# Shaping a minibinder against a DUF2490 protein

A glutamate sits on a strand of the DUF2490 domain-containing protein from Burkholderiales, in a site it shares with tyrosines and arginines. Here a 75-residue minibinder aimed at that site is varied, and each mutant is compared with the running best. All structures and binding effects are computed rather than measured, so they may be mistaken.

Target sequence: MKRYLIHSVLRNIYAGLMLISIQTLAQALPVGFKDSWMTMGELGKDYSEANLIYTFVPTTSVGAGVVGLKYKHGATQHTRRIEMIDAHINHRVARWNFPEAQANVYVQIGVGQAKGSFFSGSEAVLLPGVQLDYETRRIYTAFKWHGSYAKAFDFTRTSISGGFSFYKTEYDEWQPWAIVEVSRQGGDLKDATEVTPYLRFIHKTLFIEAGAPFQKGQSQGIKVNFRYTF

Starting binder: MAYTEEELEAKIEAHVAASKEVIVVYNSDTLGLSKLTLGDAKAMMAIAERKYGKLKTTKQAANHGDVIIRVYKNR

The predicted pose of the binder on its target:
Amino acid sequence: MKRYLIHSVLRNIYAGLMLISIQTLAQALPVGFKDSWMTMGELGKDYSEANLIYTFVPTTSVGAGVVGLKYKHGATQHTRRIEMIDAHINHRVARWNFPEAQANVYVQIGVGQAKGSFFSGSEAVLLPGVQLDYETRRIYTAFKWHGSYAKAFDFTRTSISGGFSFYKTEYDEWQPWAIVEVSRQGGDLKDATEVTPYLRFIHKTLFIEAGAPFQKGQSQGIKVNFRYTF
Amino acid sequence: MAYTEEELEAKIEAHVAASKEVIVVYNSDTLGLSKLTLGDAKAMMAIAERKYGKLKTTKQAANHGDVIIRVYKNR
Repeated sequence: MKRYLIHSVLRNIYAGLMLISIQTLAQALPVGFKDSWMTMGELGKDYSEANLIYTFVPTTSVGAGVVGLKYKHGATQHTRRIEMIDAHINHRVARWNFPEAQANVYVQIGVGQAKGSFFSGSEAVLLPGVQLDYETRRIYTAFKWHGSYAKAFDFTRTSISGGFSFYKTEYDEWQPWAIVEVSRQGGDLKDATEVTPYLRFIHKTLFIEAGAPFQKGQSQGIKVNFRYTF
Repeated sequence: MAYTEEELEAKIEAHVAASKEVIVVYNSDTLGLSKLTLGDAKAMMAIAERKYGKLKTTKQAANHGDVIIRVYKNR
């Protein structure tokens, strides 16, 4: 039934550190300032999500989200559709501050209810996730892993991102970044590696980026990611 | 706010005295302010600008919205 729940999480951590899959259902594991709200999500042709998140202590937030996903099932090549609502807890396990750098470790656990084109009724979904990142004022690197585990489907996505800002800025200035994300999807998704360049713009707590995969895979067309803390 | 303006101002002044810079950070781990809220961070910015004028700021962790504000004292 849930043969991937325990083994896939553990094996994806161990075996997938150098391999890449992208977030299938959740874009970020951010924790904001205490008592802040955050809206965040992704808009794309085959994948969209939107979240509202509240940070009640500086290390921990709770959120609720909606997800729409369309994909080809690897084994059958049939197009499948999933719609889901979820709730999740995000926790910053560690943060290291250096003179001009910061490193973070985040974990997430969520639960959702999904409806799909290939099963009847709704199904509970378990949504674990992990993010490691390191950034300086001009360099960004991140590792992300996310899973989606239900009776009718299992997905994994692992990604590594890296990039740079064209220049240092003050807080009140827009800062452009060029980012490349290399991701690998697995589970019931067709195994695929995607390379996605992004242009990312950051201003205060606003984060917005747009990109498109170099070649056809699970994702098609332009993807826009956003995050705003208030 | 988790801190009073007096507490925030005292932390800023102590830091400036020790380092000759004003540092304001929008996360919980700076200057020992483990309970820092978004309101506290905004207040620290306002206090620093009132005391030291227009600030030269830096983004340390822009992808998380963190900021370190550095003011070179113009005395």

## 1. H64G

The binder's loop residue His64 hydrogen-bonds to target Asn104, Tyr106 and Asp133, and rests against the latter two. What happens when H64G removes its side chain?

Prediction: Computed binding goes down. The model cannot place the mutant with confidence. Glycine probably costs useful contact and loosens the loop.

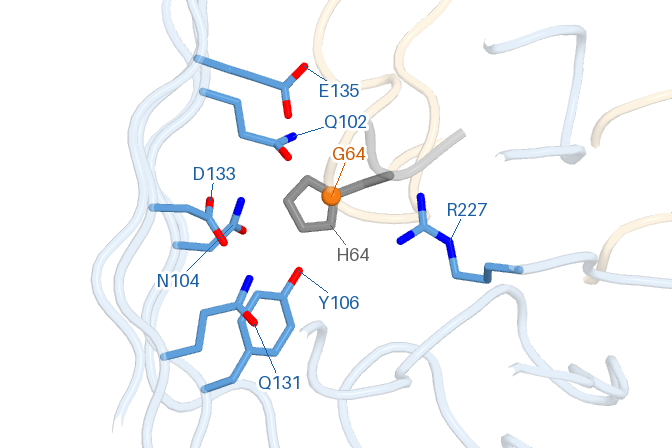
H64G near target Asn104, Tyr106 and Asp133, with the old side chain gray, the new residue orange and the target's residues blue. Only one of the repeated predictions is pictured each time, with dashes for its possible hydrogen bonds; the text counts only contacts that most of the models share.

## 2. D66R

Asp66, on the binder's third strand, forms a salt bridge with target Arg95. How does the charge reversal D66R fare?

Prediction: The mutant scores below the running best. No reliable pose emerges, but repulsion between the arginines is a likely cause.

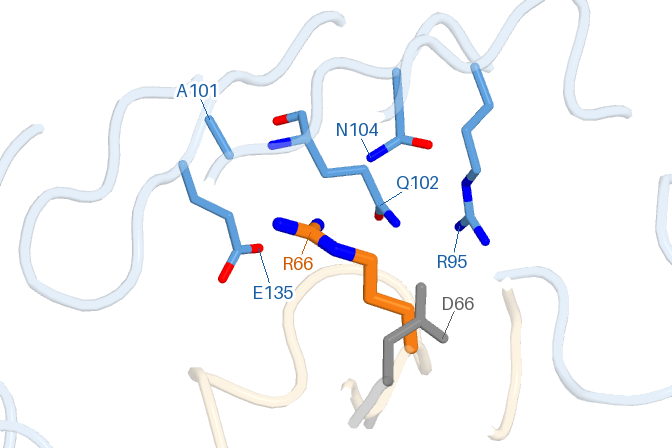
D66R overlaid on the earlier pose, near target Arg95 and Gln102.

## 3. K59E

Lys59, on the binder's second strand, lies against target Glu170, Tyr171 and Gln175. It hydrogen-bonds to target Thr169, to the backbone of Glu173 and Ile202, and through its own backbone to Arg137. What does K59E do?

Prediction: By the model, this mutant is less likely to bind. Its placement is uncertain, though a negative charge would plausibly be unwelcome beside target Glu170.

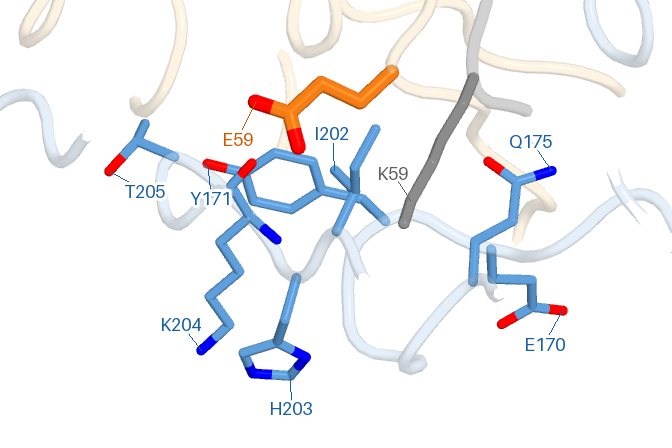
K59E with target Glu170, Tyr171 and Gln175.

## 4. D66Y

Can an aromatic ring, introduced by D66Y, stand in for the binder aspartate that pairs with target Arg95?

Prediction: Computed binding falls, and the model settles on no clear complex. Since neutral tyrosine and positive arginine both do worse, the lost salt bridge is the simplest shared explanation.

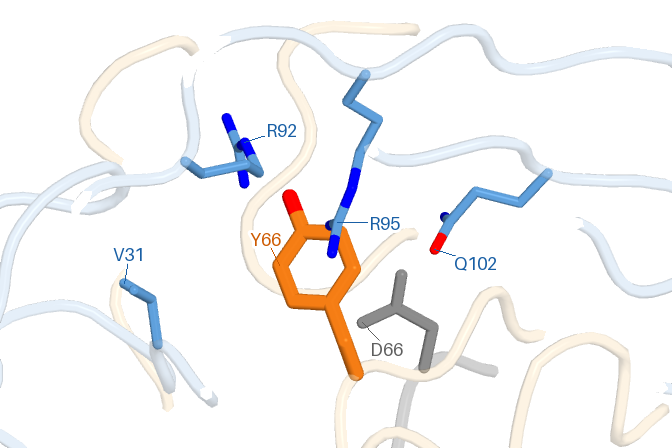
D66Y overlaid on the earlier pose, near target Arg92 and Arg95.

## 5. N63D

The binder's loop residue Asn63 nestles against target Glu135, Tyr140 and Ile202. Its side chain hydrogen-bonds to Glu135 and Arg200, and its backbone to Glu135 and Arg227. What follows from N63D, which keeps the shape and adds a charge?

Prediction: The design scores below the running best and has no dependable pose. Aspartate lacks the amide's hydrogen-bond donor and probably repels target Glu135.

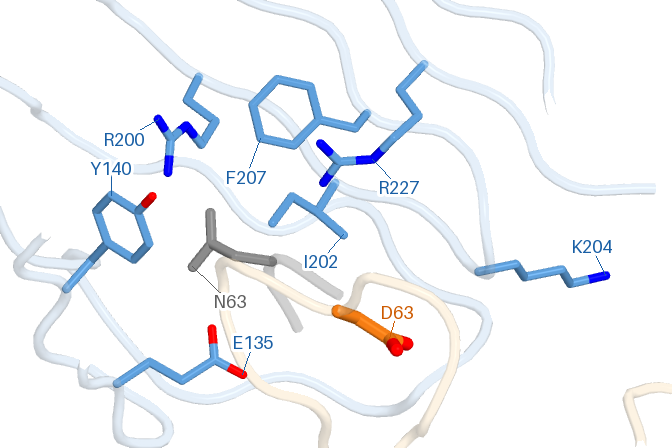
N63D among target Glu135, Tyr140 and Arg200.

## 6. H64Q

H64Q puts a flexible amide where the binder's histidine meets target Asn104, Tyr106 and Asp133. Does the ring matter?

Prediction: Computed binding is about unchanged, and the starting design stays. Gln64 hydrogen-bonds to target Tyr106 and Asp133, apparently doing enough to replace the ring.

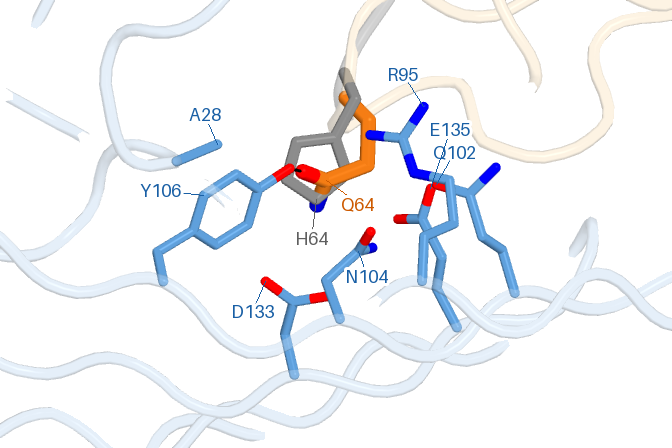
H64Q beside target Asn104, Tyr106 and Asp133.

## 7. N63Q

The amide of binder Asn63 links target Glu135 and Arg200. What if N63Q moves it one carbon farther out?

Prediction: Binding becomes less likely, by the model. The new contacts cannot be read reliably, but the longer side chain may overshoot its partners.

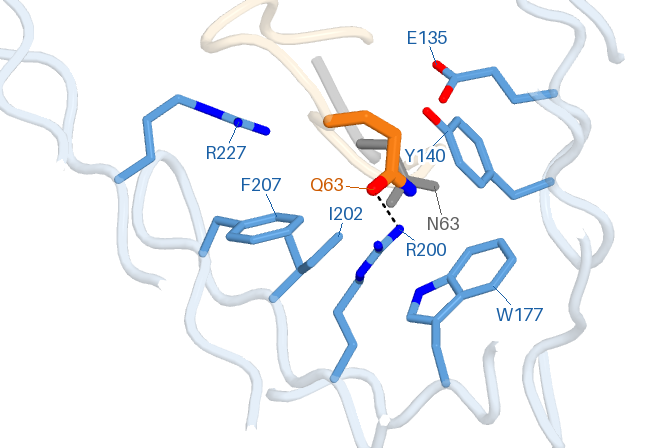
N63Q among target Glu135, Trp177 and Arg200.

## 8. N63V

Besides making hydrogen bonds, binder Asn63 touches target Tyr140 and Ile202. How does the nonpolar substitution N63V suit these neighbors?

Prediction: Computed binding drops, again without a trustworthy pose. Taken together, the substitutions here suggest that both asparagine's length and its amide matter.

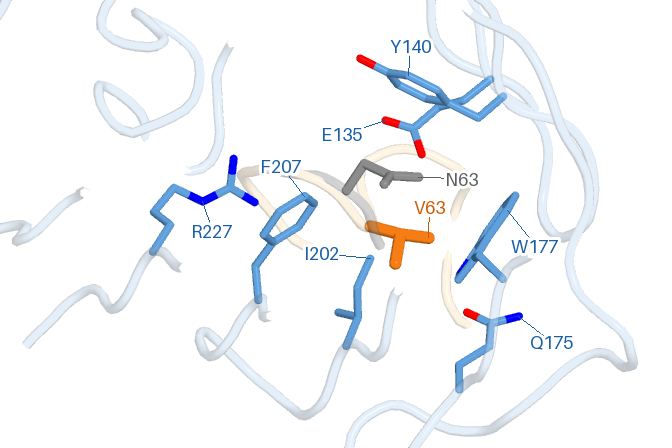
N63V near target Glu135, Tyr140 and Ile202.

## 9. H64N

H64N gives the binder a short amide in place of the ring that reaches target Asn104, Tyr106 and Asp133. What is the effect?

Prediction: Computed binding goes up sharply, and this mutant becomes the running best. Asn64 hydrogen-bonds to target Gln102 and, through its backbone, to Glu135.

Elsewhere, binder Tyr26, Leu36 and Leu38 gain contact with target Asn97, Phe33 and Thr205, respectively. Binder Leu38 leaves target Phe230, and binder Thr57 and Lys59 lose their respective hydrogen bonds to target Tyr171 and Arg137. A compact side chain may let the loop, and with it the whole binder, seat differently.

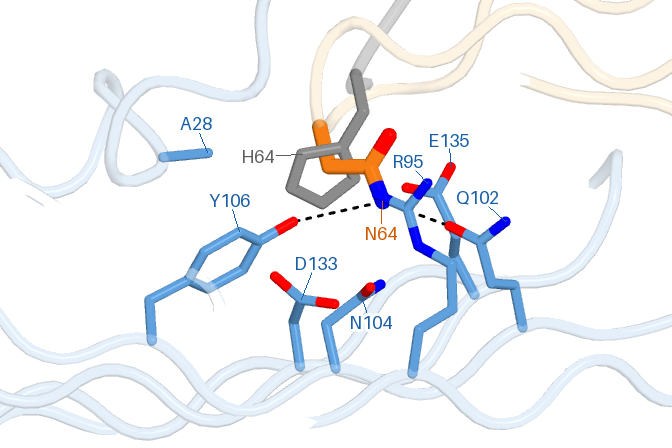
H64N with target Gln102, Tyr106 and Glu135.

## 10. L38A and R70K

Leu38, on the binder's second helix, touches target Phe33 and Thr205. Arg70, on its third strand, hydrogen-bonds to the backbone of target Pro99 and lies against Glu100 and the like-charged Arg137. How do L38A and R70K fare together?

Prediction: The pair scores far below the running best. Ala38 retains only target Phe33, and Lys70 only the bond to Pro99. Binder Gln60 also loses a hydrogen bond to the backbone of target Thr136. Reduced packing may be responsible, but neither substitution can be singled out.

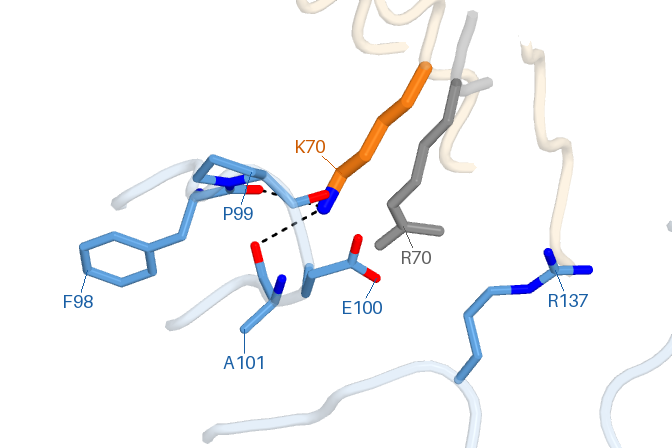
R70K near target Pro99, Glu100 and Arg137.

## 11. Y26A and K59T

Tyr26, on the binder's first strand, now touches target Arg95 and hydrogen-bonds to Asn97. Binder Lys59 has a salt bridge to target Glu170 and backbone hydrogen bonds to Glu170 and Tyr171. What comes of Y26A with K59T?

Prediction: The mutant scores about level with the running best and is not kept. Ala26 makes no lasting contact, while Thr59 preserves the backbone bonds and adds side-chain hydrogen bonds to the same target residues. The ring and the salt bridge both seem dispensable, although opposing effects could cancel.

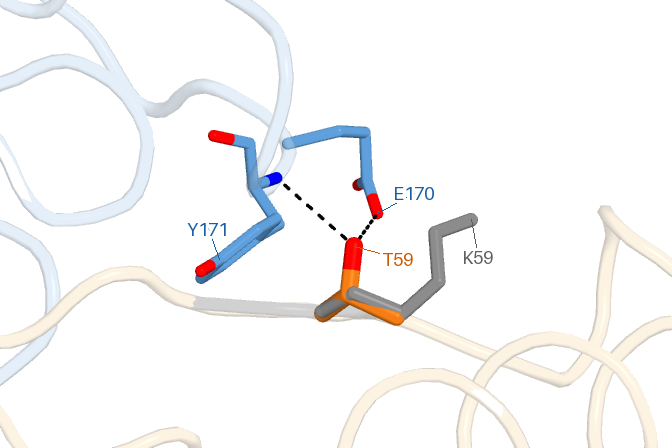
K59T beside target Glu170 and Tyr171.

## 12. Y26L and G39E

Binder Tyr26 leans on target Arg95 and Asn97, whereas Gly39, in the binder's second helix, has no stable partner on the target. What do Y26L and G39E do?

Prediction: By the model, the mutant is more likely to bind, and both substitutions join the running best. Neither new residue touches the target consistently, so direct contacts do not explain the gain. Binder Ile23 now meets target Pro99 and Glu100, and binder Val25 meets Asn97, while binder Tyr72 loses a hydrogen bond to Glu100. The first strand may fit more closely, but the credit cannot be divided.

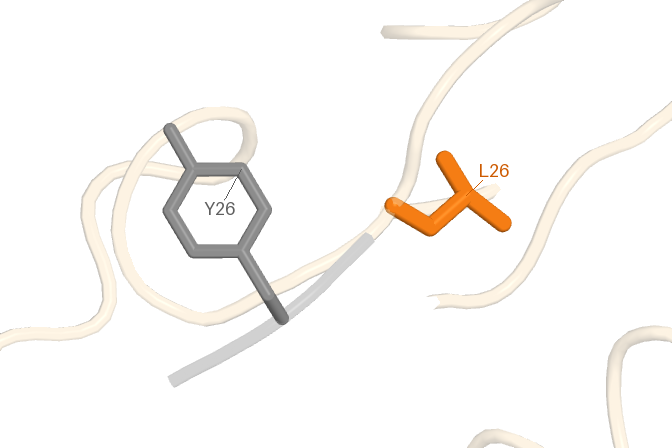
Y26L, with the earlier binder overlaid on the mutant's pose and no target residue near enough to draw.

## 13. D29Y and L36F

In the binder's loops, Asp29 forms salt bridges with target Arg92 and Arg95, and Leu36 touches target Phe33 while pairing backbones with Lys34. How does the site respond to D29Y and L36F?

Prediction: Computed binding goes down steeply. Neither ring holds a contact with the target, and binder Ile23 and Lys35 lose packing too. Lost charge pairing, excess bulk or both could be the cause.

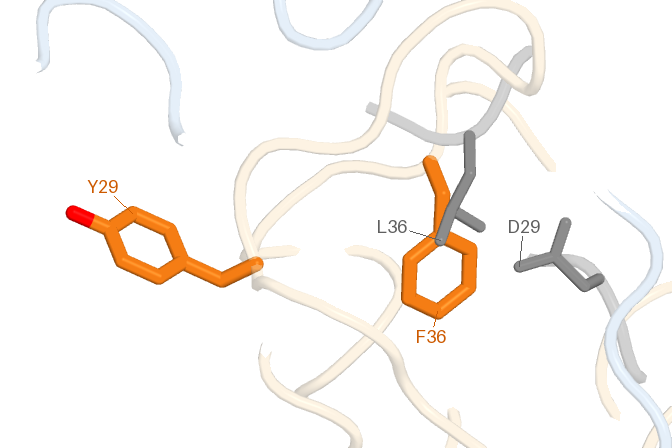
D29Y and L36F, with the earlier binder overlaid on the mutant's pose and no target residue near enough to draw.

## 14. K59I and R70Y

Binder Lys59 engages target Glu170 and Tyr171, and binder Arg70 contacts target Pro99, Glu100 and Arg137. What happens when K59I and R70Y remove both charges?

Prediction: Computed binding holds roughly steady, so neither is carried forward. Ile59 keeps the backbone bonds and rests on target Tyr171. Tyr70 stays against target Glu100 and Arg137 but loses the bond to Pro99. Relief of the repulsion with Arg137 may offset the lost polar contacts.

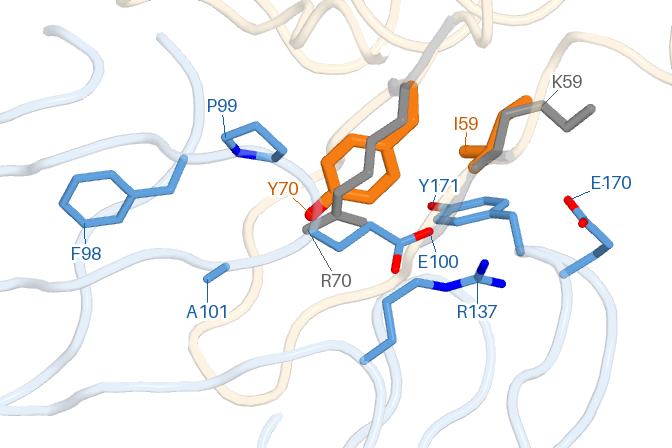
K59I and R70Y with target Glu100, Arg137, Glu170 and Tyr171.

## 15. N64V

In the running best, Asn64 hydrogen-bonds to target Gln102 and Tyr106, and through its backbone to Glu135. What does the similarly sized but nonpolar N64V change?

Prediction: The mutant is about as likely to bind, by the model, and Asn64 stays. Val64 sits against target Tyr106 and keeps the backbone bond. This suggests that compact size matters more here than side-chain hydrogen bonds.

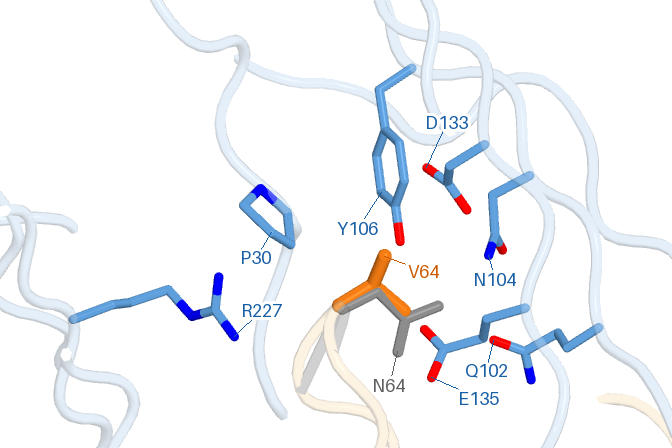
N64V near target Gln102, Tyr106 and Glu135.

## 16. N27D

The binder's loop residue Asn27 hydrogen-bonds to target Asn97. What does a negative charge, from N27D, do here?

Prediction: The design scores about the same as the running best and is not adopted. Asp27 keeps that bond, adds another to target Gln102 and forms a salt bridge with Arg95. Binder Asp29 loses its own bridge to Arg95, so the exchange probably brings little net benefit.

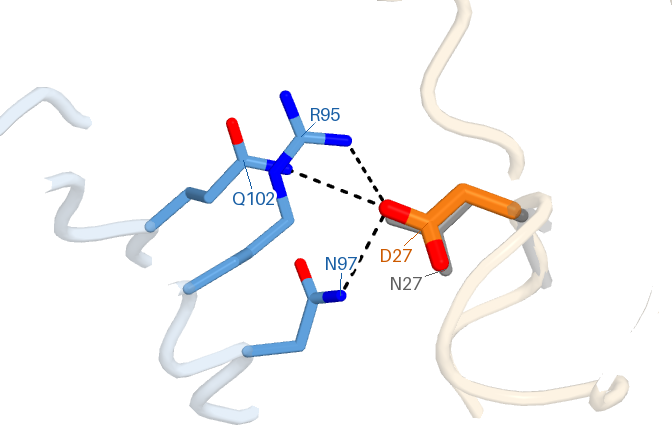
N27D with target Arg95, Asn97 and Gln102.

## The final design

The overall best is mutant 12, which carries Y26L, G39E and H64N. By the model, it is far more likely to bind than the starting design, and its interface is predicted with confidence.

Final binder: MAYTEEELEAKIEAHVAASKEVIVVLNSDTLGLSKLTLEDAKAMMAIAERKYGKLKTTKQAANNGDVIIRVYKNR

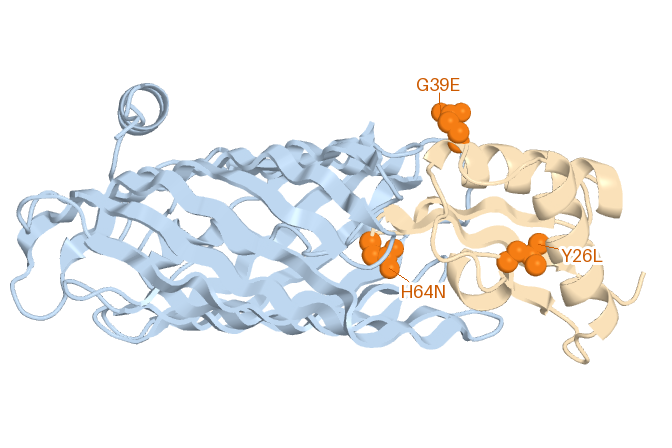
The final complex, with the target pale blue, the binder pale orange and the side chains from Y26L, G39E and H64N as orange spheres.

## What this target wants

The predictions favor a binder loop whose backbone hydrogen-bonds to target Glu135. In that loop, position 63 does best as asparagine, linking target Glu135 and Arg200. Position 64 prefers a compact side chain, asparagine or valine, to histidine or glutamine.

They also favor aspartate at binder position 66, facing target Arg95. Aspartate at 29 and leucines at 36 and 38, the latter two against target Phe33, look worth keeping, though that evidence comes from paired substitutions. Leu26 and Glu39 are likewise supported only as a pair. Position 59 seems to work mainly through its backbone, accepting lysine, threonine or isoleucine in the combinations tried. At 70, arginine or tyrosine maintains packing against target Glu100 and Arg137.

The predictions argue against glycine at 64, glutamate at 59, a change of length or chemistry at 63, and loss of the negative charge at 66. They strongly disfavor the pairs L38A with R70K and D29Y with L36F.